Interviewer: What is the target, and where is its binding site?

Designer: It is 50S ribosomal protein L25 from Buchnera aphidicola. The site combines strands bearing hydrophobic and charged side chains with neighbouring loops and a basic helix. Every structure and binding effect discussed here is inferred by computation, not observed.

Interviewer: The target sequence is: MITINASKRNFCGTKNSRKLRLKNYFPSIIYGKKKSSILIQLKQDDILNLFNKNTLTNANFLIIIEDIQINVKLKEIQKHPFKNKFIHIDFVRI

The starting design, an 85-residue minibinder, is: SNELEEELEDLLEDFAEVREDARILERFMRRAYRYFREAERDGDPKEAREYERHLRELRRMRRKAMRMLRKLRRQIRQVERKINQ

Structure prediction before any mutation:
Amino acid sequence: MITINASKRNFCGTKNSRKLRLKNYFPSIIYGKKKSSILIQLKQDDILNLFNKNTLTNANFLIIIEDIQINVKLKEIQKHPFKNKFIHIDFVRI
Amino acid sequence: SNELEEELEDLLEDFAEVREDARILERFMRRAYRYFREAERDGDPKEAREYERHLRELRRMRRKAMRMLRKLRRQIRQVERKINQ
Repeated sequence: MITINASKRNFCGTKNSRKLRLKNYFPSIIYGKKKSSILIQLKQDDILNLFNKNTLTNANFLIIIEDIQINVKLKEIQKHPFKNKFIHIDFVRI
Repeated sequence: SNELEEELEDLLEDFAEVREDARILERFMRRAYRYFREAERDGDPKEAREYERHLRELRRMRRKAMRMLRKLRRQIRQVERKINQ
């Protein structure tokens, strides 16, 4: 079981709530199973480390957002073409 | 004054960050639409309906981002007028 810690990414509210968009995080999305889509942010180092230790294709993940745990599979990854960093990841609930 | 210029810089930075989020949502929407079309081509109506739901939610998120951009633009204009007084 591969576990990923994530936080929600917000568009509205005060600048402080938007400041959760920290350096070295990137946006990702969780959807599917007739449940609400959740925009999240993931830490680059956490995901880079997972790639270095595991093959991520066809893997199942447990995403932890505060007290919520969501089982997902990887749908699509976008990496930067010239830098070792992620741009976006799409996750689908299982 | 320096205080007004610092406020303007903060607002411009905030505006740029929210605008980037709107662009990210547009990219998620384009991918979701591609997957919707694939589900239709593959004859999988349950999958197609899931992507339609996802698209609706992404559009709602983008609308929230666009409302924030309008609010920030108004605040920027207010500060610019004060600087130019």

How does it sit?

Designer: It uses two helices. The first lays Phe28 against the target's Ile29 and Leu39 and pairs Arg31 and Arg34 with the target's Asp90 and Glu76. The second runs past the target's Tyr31 and its loop from Gly32 to Ser37. This design is the initial incumbent, against which mutants are compared until one replaces it.

Interviewer: What happens with D21N, F28R, R34Q and E57N?

Designer: Predicted binding is far weaker. The pose shifts, and all four positions lose steady contact. Gone are Phe28's hydrophobic packing and the salt bridges from Asp21 and Arg34 to the target's Arg9 and Glu76. No single change can be blamed.

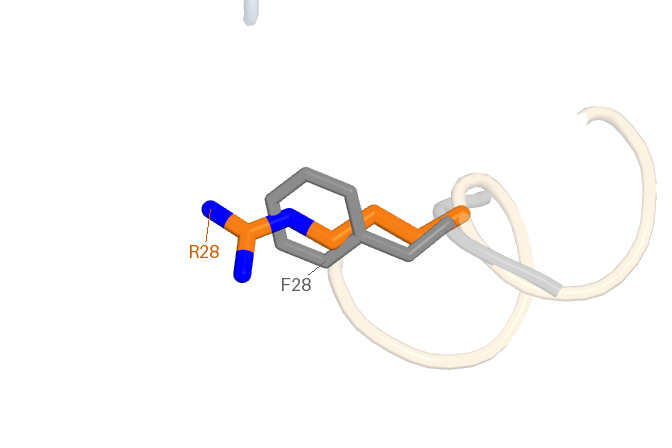
F28R, with the old binder laid onto the new pose, shows the old side chain in gray and the new in orange; target residues, blue in close-ups, are too distant to be drawn. Here and below, any dashes link polar atoms that lie close in one sampled model; the text counts only contacts that most of the models share.

Interviewer: And R27F with F28L?

Designer: That is a large predicted loss, with no reliable placement of the binder. Its Arg27 only grazed the target, whereas Phe28 was well embedded. Leucine may fit that patch less well, though the added phenylalanine could also be responsible.

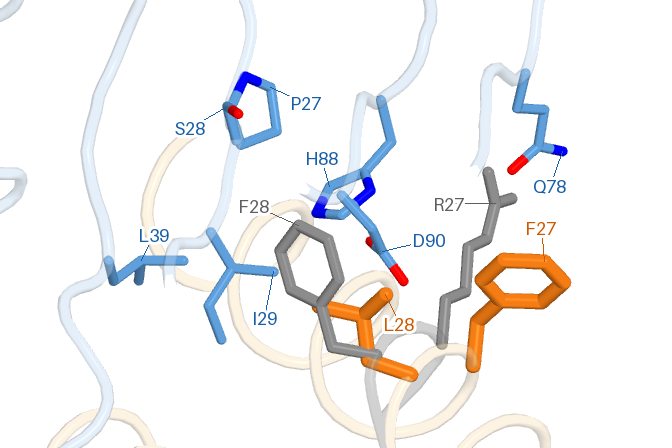
F28L and R27F are shown with the target's Pro27, Ile29, Leu39 and His88.

Interviewer: How about V18Y, R31H, E50S and M61F?

Designer: This mutant underperforms badly in silico, and its pose is uncertain. The binder's Arg31 had paired with the target's Asp90, and its Glu50 had hydrogen-bonded to the target's backbone at Lys33 and Lys34. Shorter replacements may miss those partners, but two new aromatic rings complicate that inference.

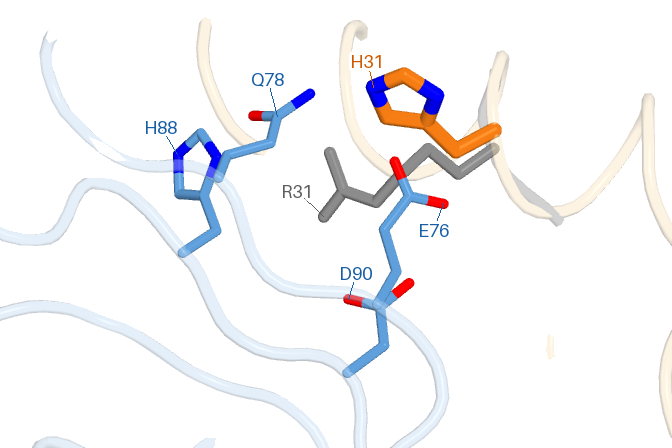
R31H, laid onto the earlier design's pose, appears with the target's Glu76, His88 and Asp90.

Interviewer: What do R31V and Y51R do?

Designer: They make predicted binding much weaker, again without a dependable pose. Valine cannot form the salt bridge to the target's Asp90, and arginine replaces a ring that packed against and hydrogen-bonded to the target's Tyr31. Either could matter.

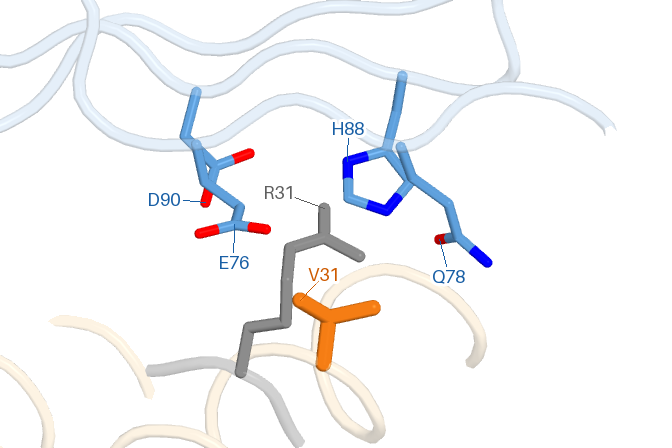
R31V is shown beside the target's Glu76, Gln78, His88 and Asp90.

Interviewer: What about D21N with K46E?

Designer: The pair gives a predicted gain and becomes the incumbent. Asn21 trades a salt bridge with the target's Arg9 for hydrogen bonds to Arg9 and the Asn10 backbone, while still packing on Phe11. An amide both donates and accepts hydrogen bonds, which suits an exposed loop. Binder position 46 makes no steady contact either way, although its charge reversal may contribute.

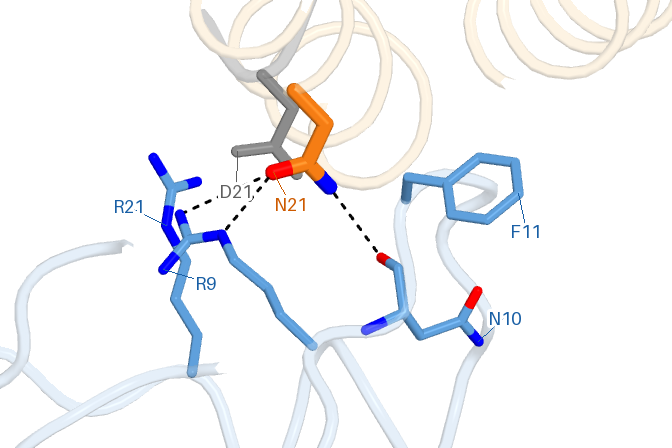
D21N is drawn with the target's Arg9, Asn10, Phe11 and Arg21.

Interviewer: How do I24V, R31Y, R53W and E57N fare?

Designer: They bring a large predicted loss. Val24 and Trp53 keep their predecessors' contacts. Tyr31 on the binder hydrogen-bonds to the target's Gln78 and His88 but gives up the Asp90 salt bridge, and Asn57 loses glutamate's hydrogen bonds to the target's Ser37. Those missing polar links are plausible causes.

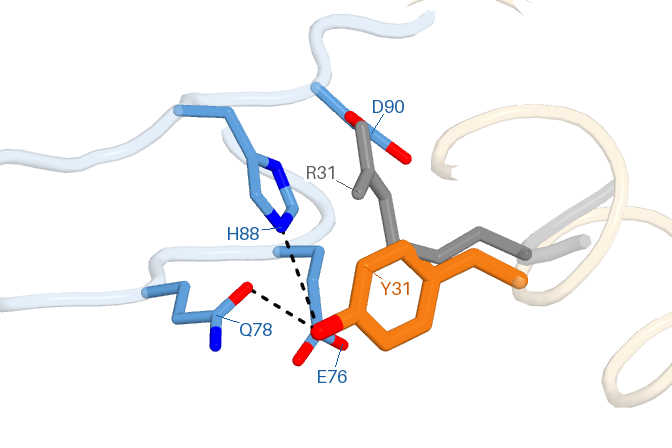
R31Y appears among the target's Glu76, Gln78, His88 and Asp90.

Interviewer: Consider N21S, R49E, E50D and H54A.

Designer: This mutant outperforms the incumbent in silico and replaces it. Asp50 holds the target's Lys33 and Lys34 backbone with a shorter side chain and packs on Gly32. Ala54 keeps only the contact with the target's Tyr31, against which the binder's Tyr35 now also packs. Ser21 loses asparagine's hydrogen bonds, and Glu49 has no steady partner. Removing the bulky histidine may let the helices settle differently, but that change is not isolated.

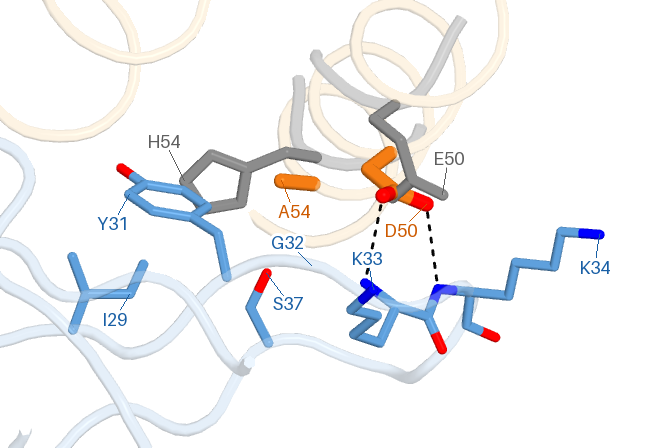
E50D and H54A are shown with the target's Ile29, Tyr31, Gly32, Lys33, Lys34 and Ser37.

Interviewer: And R31N, E38W, D50E and K64M?

Designer: Predicted binding is far weaker. Asn31 still hydrogen-bonds to the target's His88 but loses Asp90, and Trp38 forfeits a salt bridge with the target's Lys75. Glu50 keeps a backbone bond to the target's Lys34, and Met64 still touches its Cys12, so I suspect the lost charge pairs.

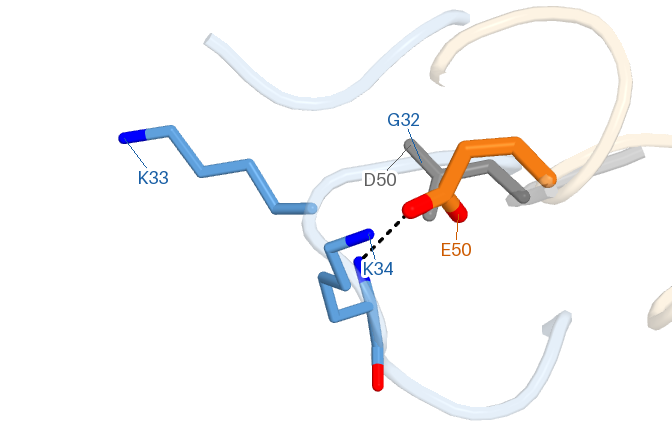
D50E is drawn against the target's Gly32, Lys33 and Lys34.

Interviewer: What comes of F28Y, Y35R, Y51F and E57I?

Designer: A large predicted loss, with no trustworthy pose. The binder's Tyr35 had hydrogen-bonded to the target's Glu76 and Asp90 while packing on its Tyr31, and Glu57 had bonded to the target's Ser36 and Ser37. Arginine lacks the ring and isoleucine the polar tip, though the two aromatic swaps may also contribute.

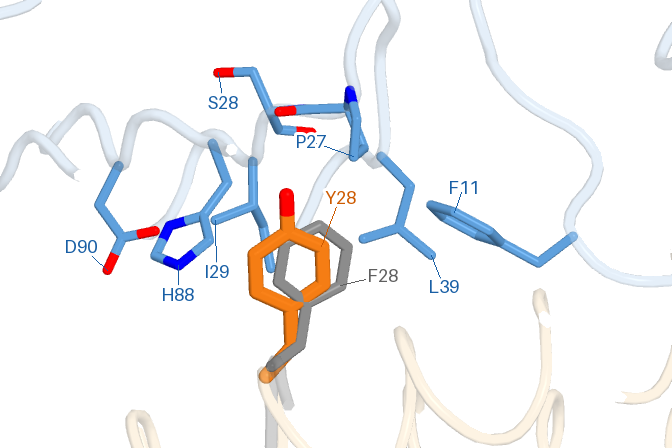
F28Y is shown with the target's Phe11, Pro27, Ile29 and Leu39.

Interviewer: How about E13Q, R31N, Y51H and M61A?

Designer: The mutant underperforms by a wide margin in silico. Gln13 and Asn31 lose salt bridges to the target's Arg18 and Asp90, and Ala61 no longer reaches its Cys12 and Leu39. His51 still packs on the target's Tyr31. Lost charge pairing again offers a possible explanation.

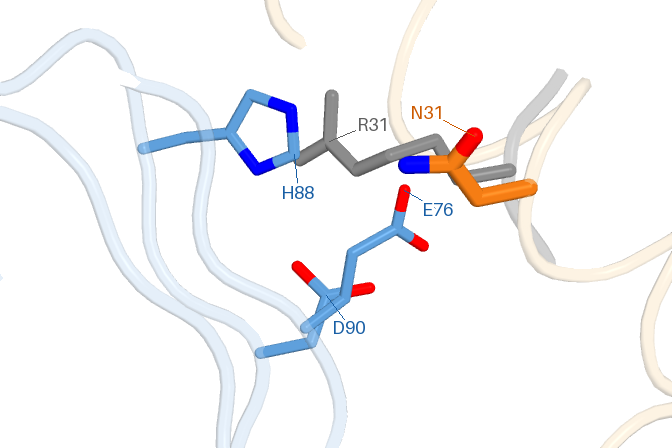
R31N appears with the target's Glu76, His88 and Asp90.

Interviewer: What about R34I with A54V?

Designer: Predicted binding becomes much weaker. Ile34 cannot pair with the target's Glu76, although the binder's Arg31 picks up that partner. Val54 still touches the target's Tyr31, but packing elsewhere on its Phe11 and Cys12 thins. The missing charge or valine's branched shape, less favorable in a helix, could be responsible.

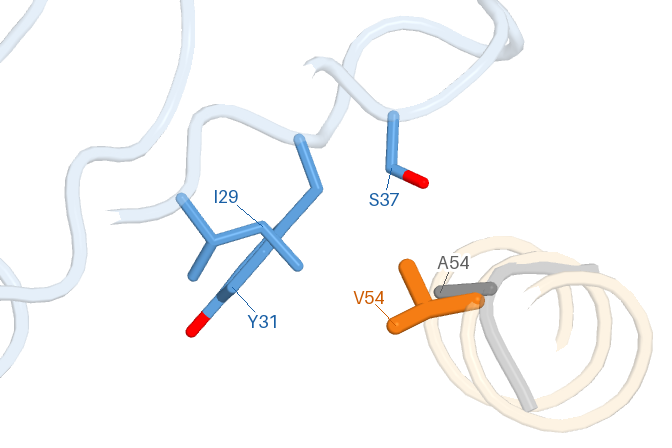
A54V is drawn beside the target's Ile29, Tyr31 and Ser37.

Interviewer: And V18M, S21N, M61T and V79L?

Designer: Predicted binding is stronger, so all four carry forward in a new incumbent. Met18 packs on the target's Cys12 and Gly13, in a loop valine only brushed, and Asn21 adds a hydrogen bond to the target's Phe11 backbone. The binder's Glu17 also gains a salt bridge with the target's Arg21. Thr61 loses packing and Leu79 has no steady contact, so a better grip around that loop seems the likeliest reason.

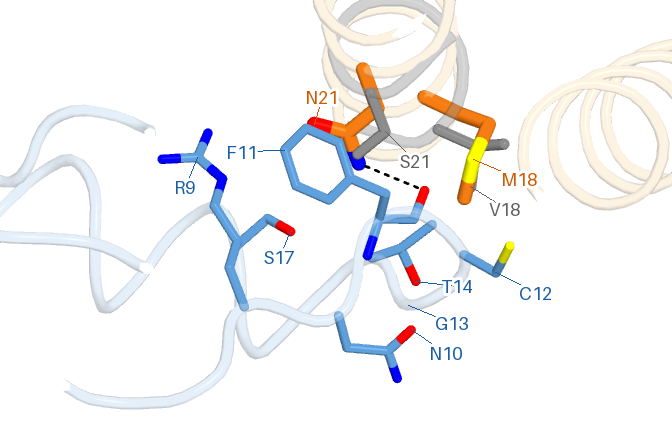
S21N and V18M are shown along the target's Arg9 to Thr14, with Ser17 nearby.

Interviewer: What do M18F and E46D do?

Designer: They leave predicted binding about level, and the incumbent stays. Phe18 keeps the target's Cys12 while losing Gly13, and Asp46 only skims the target's Lys34, as glutamate did. Either hydrophobic side chain seems able to cover the cysteine.

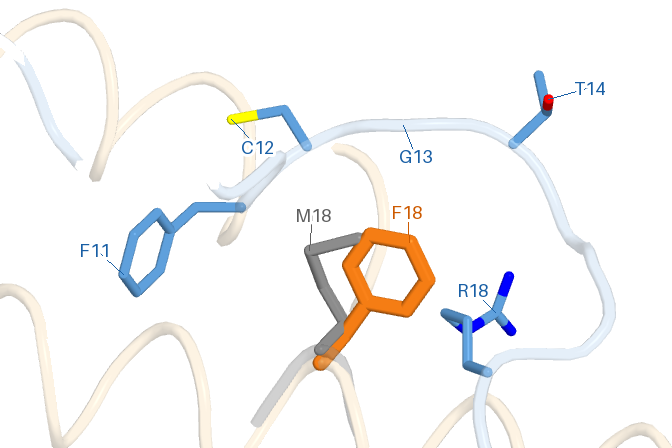
M18F appears with the target's Phe11, Cys12, Gly13, Thr14 and Arg18.

Interviewer: Consider N21L, A32V, E38W and D50S.

Designer: The predicted loss is large, and no convincing pose emerges. Leucine cannot make Asn21's side-chain hydrogen bond to the target's backbone, and tryptophan cannot form a salt bridge with its Lys75. Valine adds bulk against the target's Tyr31, while serine replaces Asp50's hold on the Lys34 backbone. Their effects cannot be separated.

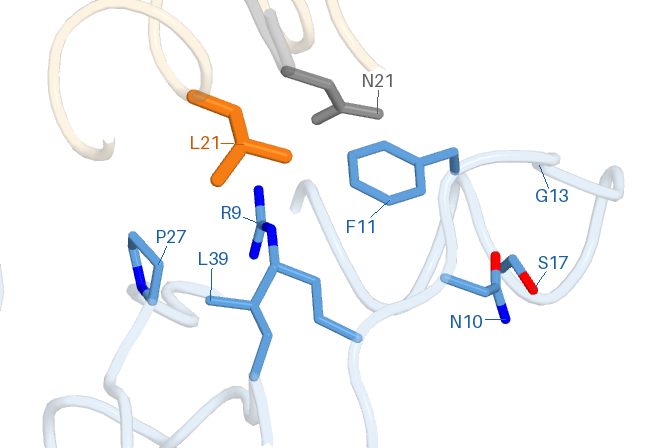
N21L is drawn with the target's Arg9, Asn10, Phe11 and Gly13.

Interviewer: How do E46K, E47N, K64E and M68L fare?

Designer: The mutant roughly ties in silico and is not kept. Binder positions 46 and 47 lose only glancing contacts. Glu64 packs on the target's Cys12 as lysine did, and Leu68 moves into contact with it. These edge positions appear tolerant, even of reversed charges.

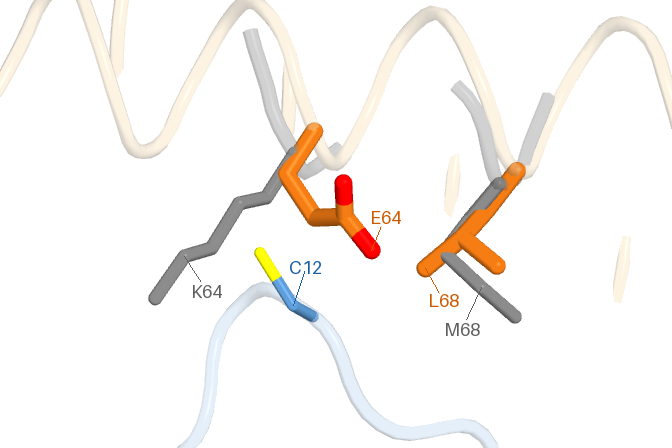
K64E and M68L are shown beside the target's Cys12.

Interviewer: And E13D with D50T?

Designer: Predicted binding is essentially unchanged, so the incumbent remains. Asp13 preserves the salt bridge to the target's Arg18. Thr50 hydrogen-bonds to the target's backbone at Lys33 instead of Lys34, suggesting that this loop does not require a negative charge there.

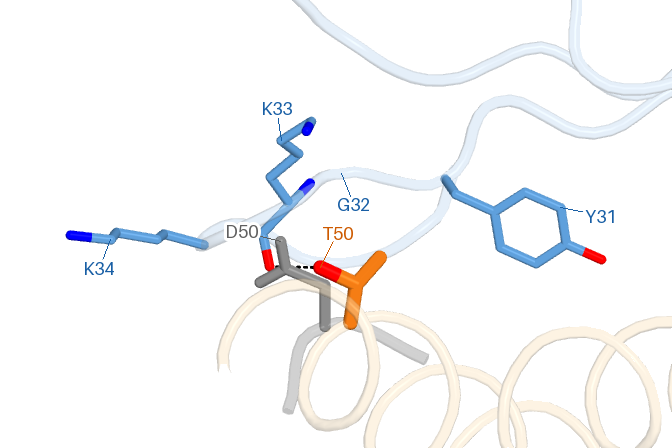
D50T appears with the target's Tyr31, Gly32, Lys33 and Lys34.

Interviewer: What about F28Q with E46N?

Designer: There is no clear predicted gain or loss, and the incumbent stands. Gln28 abandons the target's Phe11, Pro27, Ile29 and Leu39 and hydrogen-bonds to its His88, while Asn46 remains peripheral. The new bond may compensate, but the contacts do not fully explain why losing so much packing costs so little.

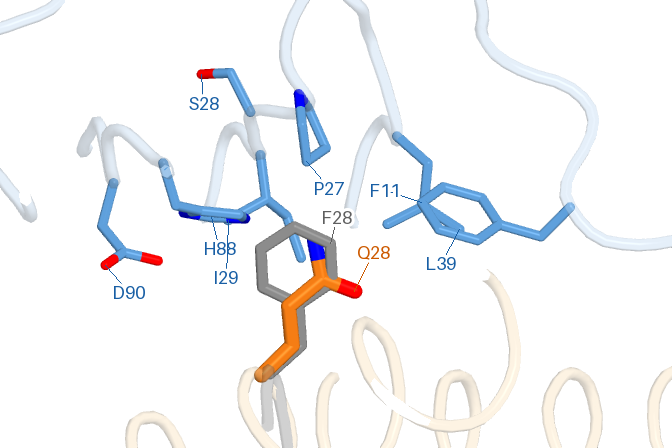
F28Q is drawn with the target's Phe11, Pro27, Ile29, Leu39 and His88.

Interviewer: Which design is best overall?

Designer: The incumbent carrying V18M, D21N, K46E, R49E, E50D, H54A, M61T and V79L relative to the start. Its predicted binding is far stronger than the starting design's, and its interface is modelled with confidence.

Its sequence is: SNELEEELEDLLEDFAEMRENARILERFMRRAYRYFREAERDGDPEEAEDYERALRELRRTRRKAMRMLRKLRRQIRQLERKINQ

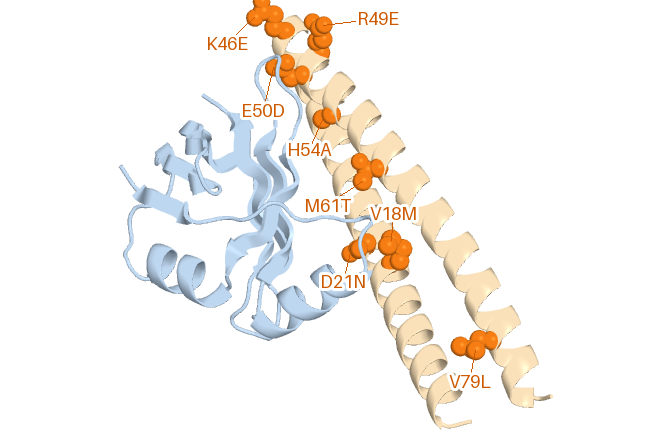
The whole final complex has the target in pale blue, the binder in pale orange and the side chains that differ from the start as orange spheres.

Interviewer: What does this target want from a binder?

Designer: The predictions favor a hydrophobic centre bordered by matched charges. Binder Ile24, Leu25 and Phe28 cover the patch around the target's Phe11, though glutamine is tolerated at 28. Binder Arg31, Arg34 and Glu38 pair with the target's Asp90, Glu76 and Lys75, while acids at 13 and 17 meet its Arg18 and Arg21. Around the target's Tyr31, the binder is best served by tyrosines at 35 and 51 and alanines at 32 and 54.

For the target's loops, the predictions favor methionine or phenylalanine at binder position 18, a small polar residue such as asparagine at 21, aspartate or threonine at 50, and glutamate at 57. They argue against replacing Arg31, Arg34, Glu38, Tyr51 or Glu57, since every mutant doing so has far weaker predicted binding. Those changes always come with others, so each position's importance remains an inference.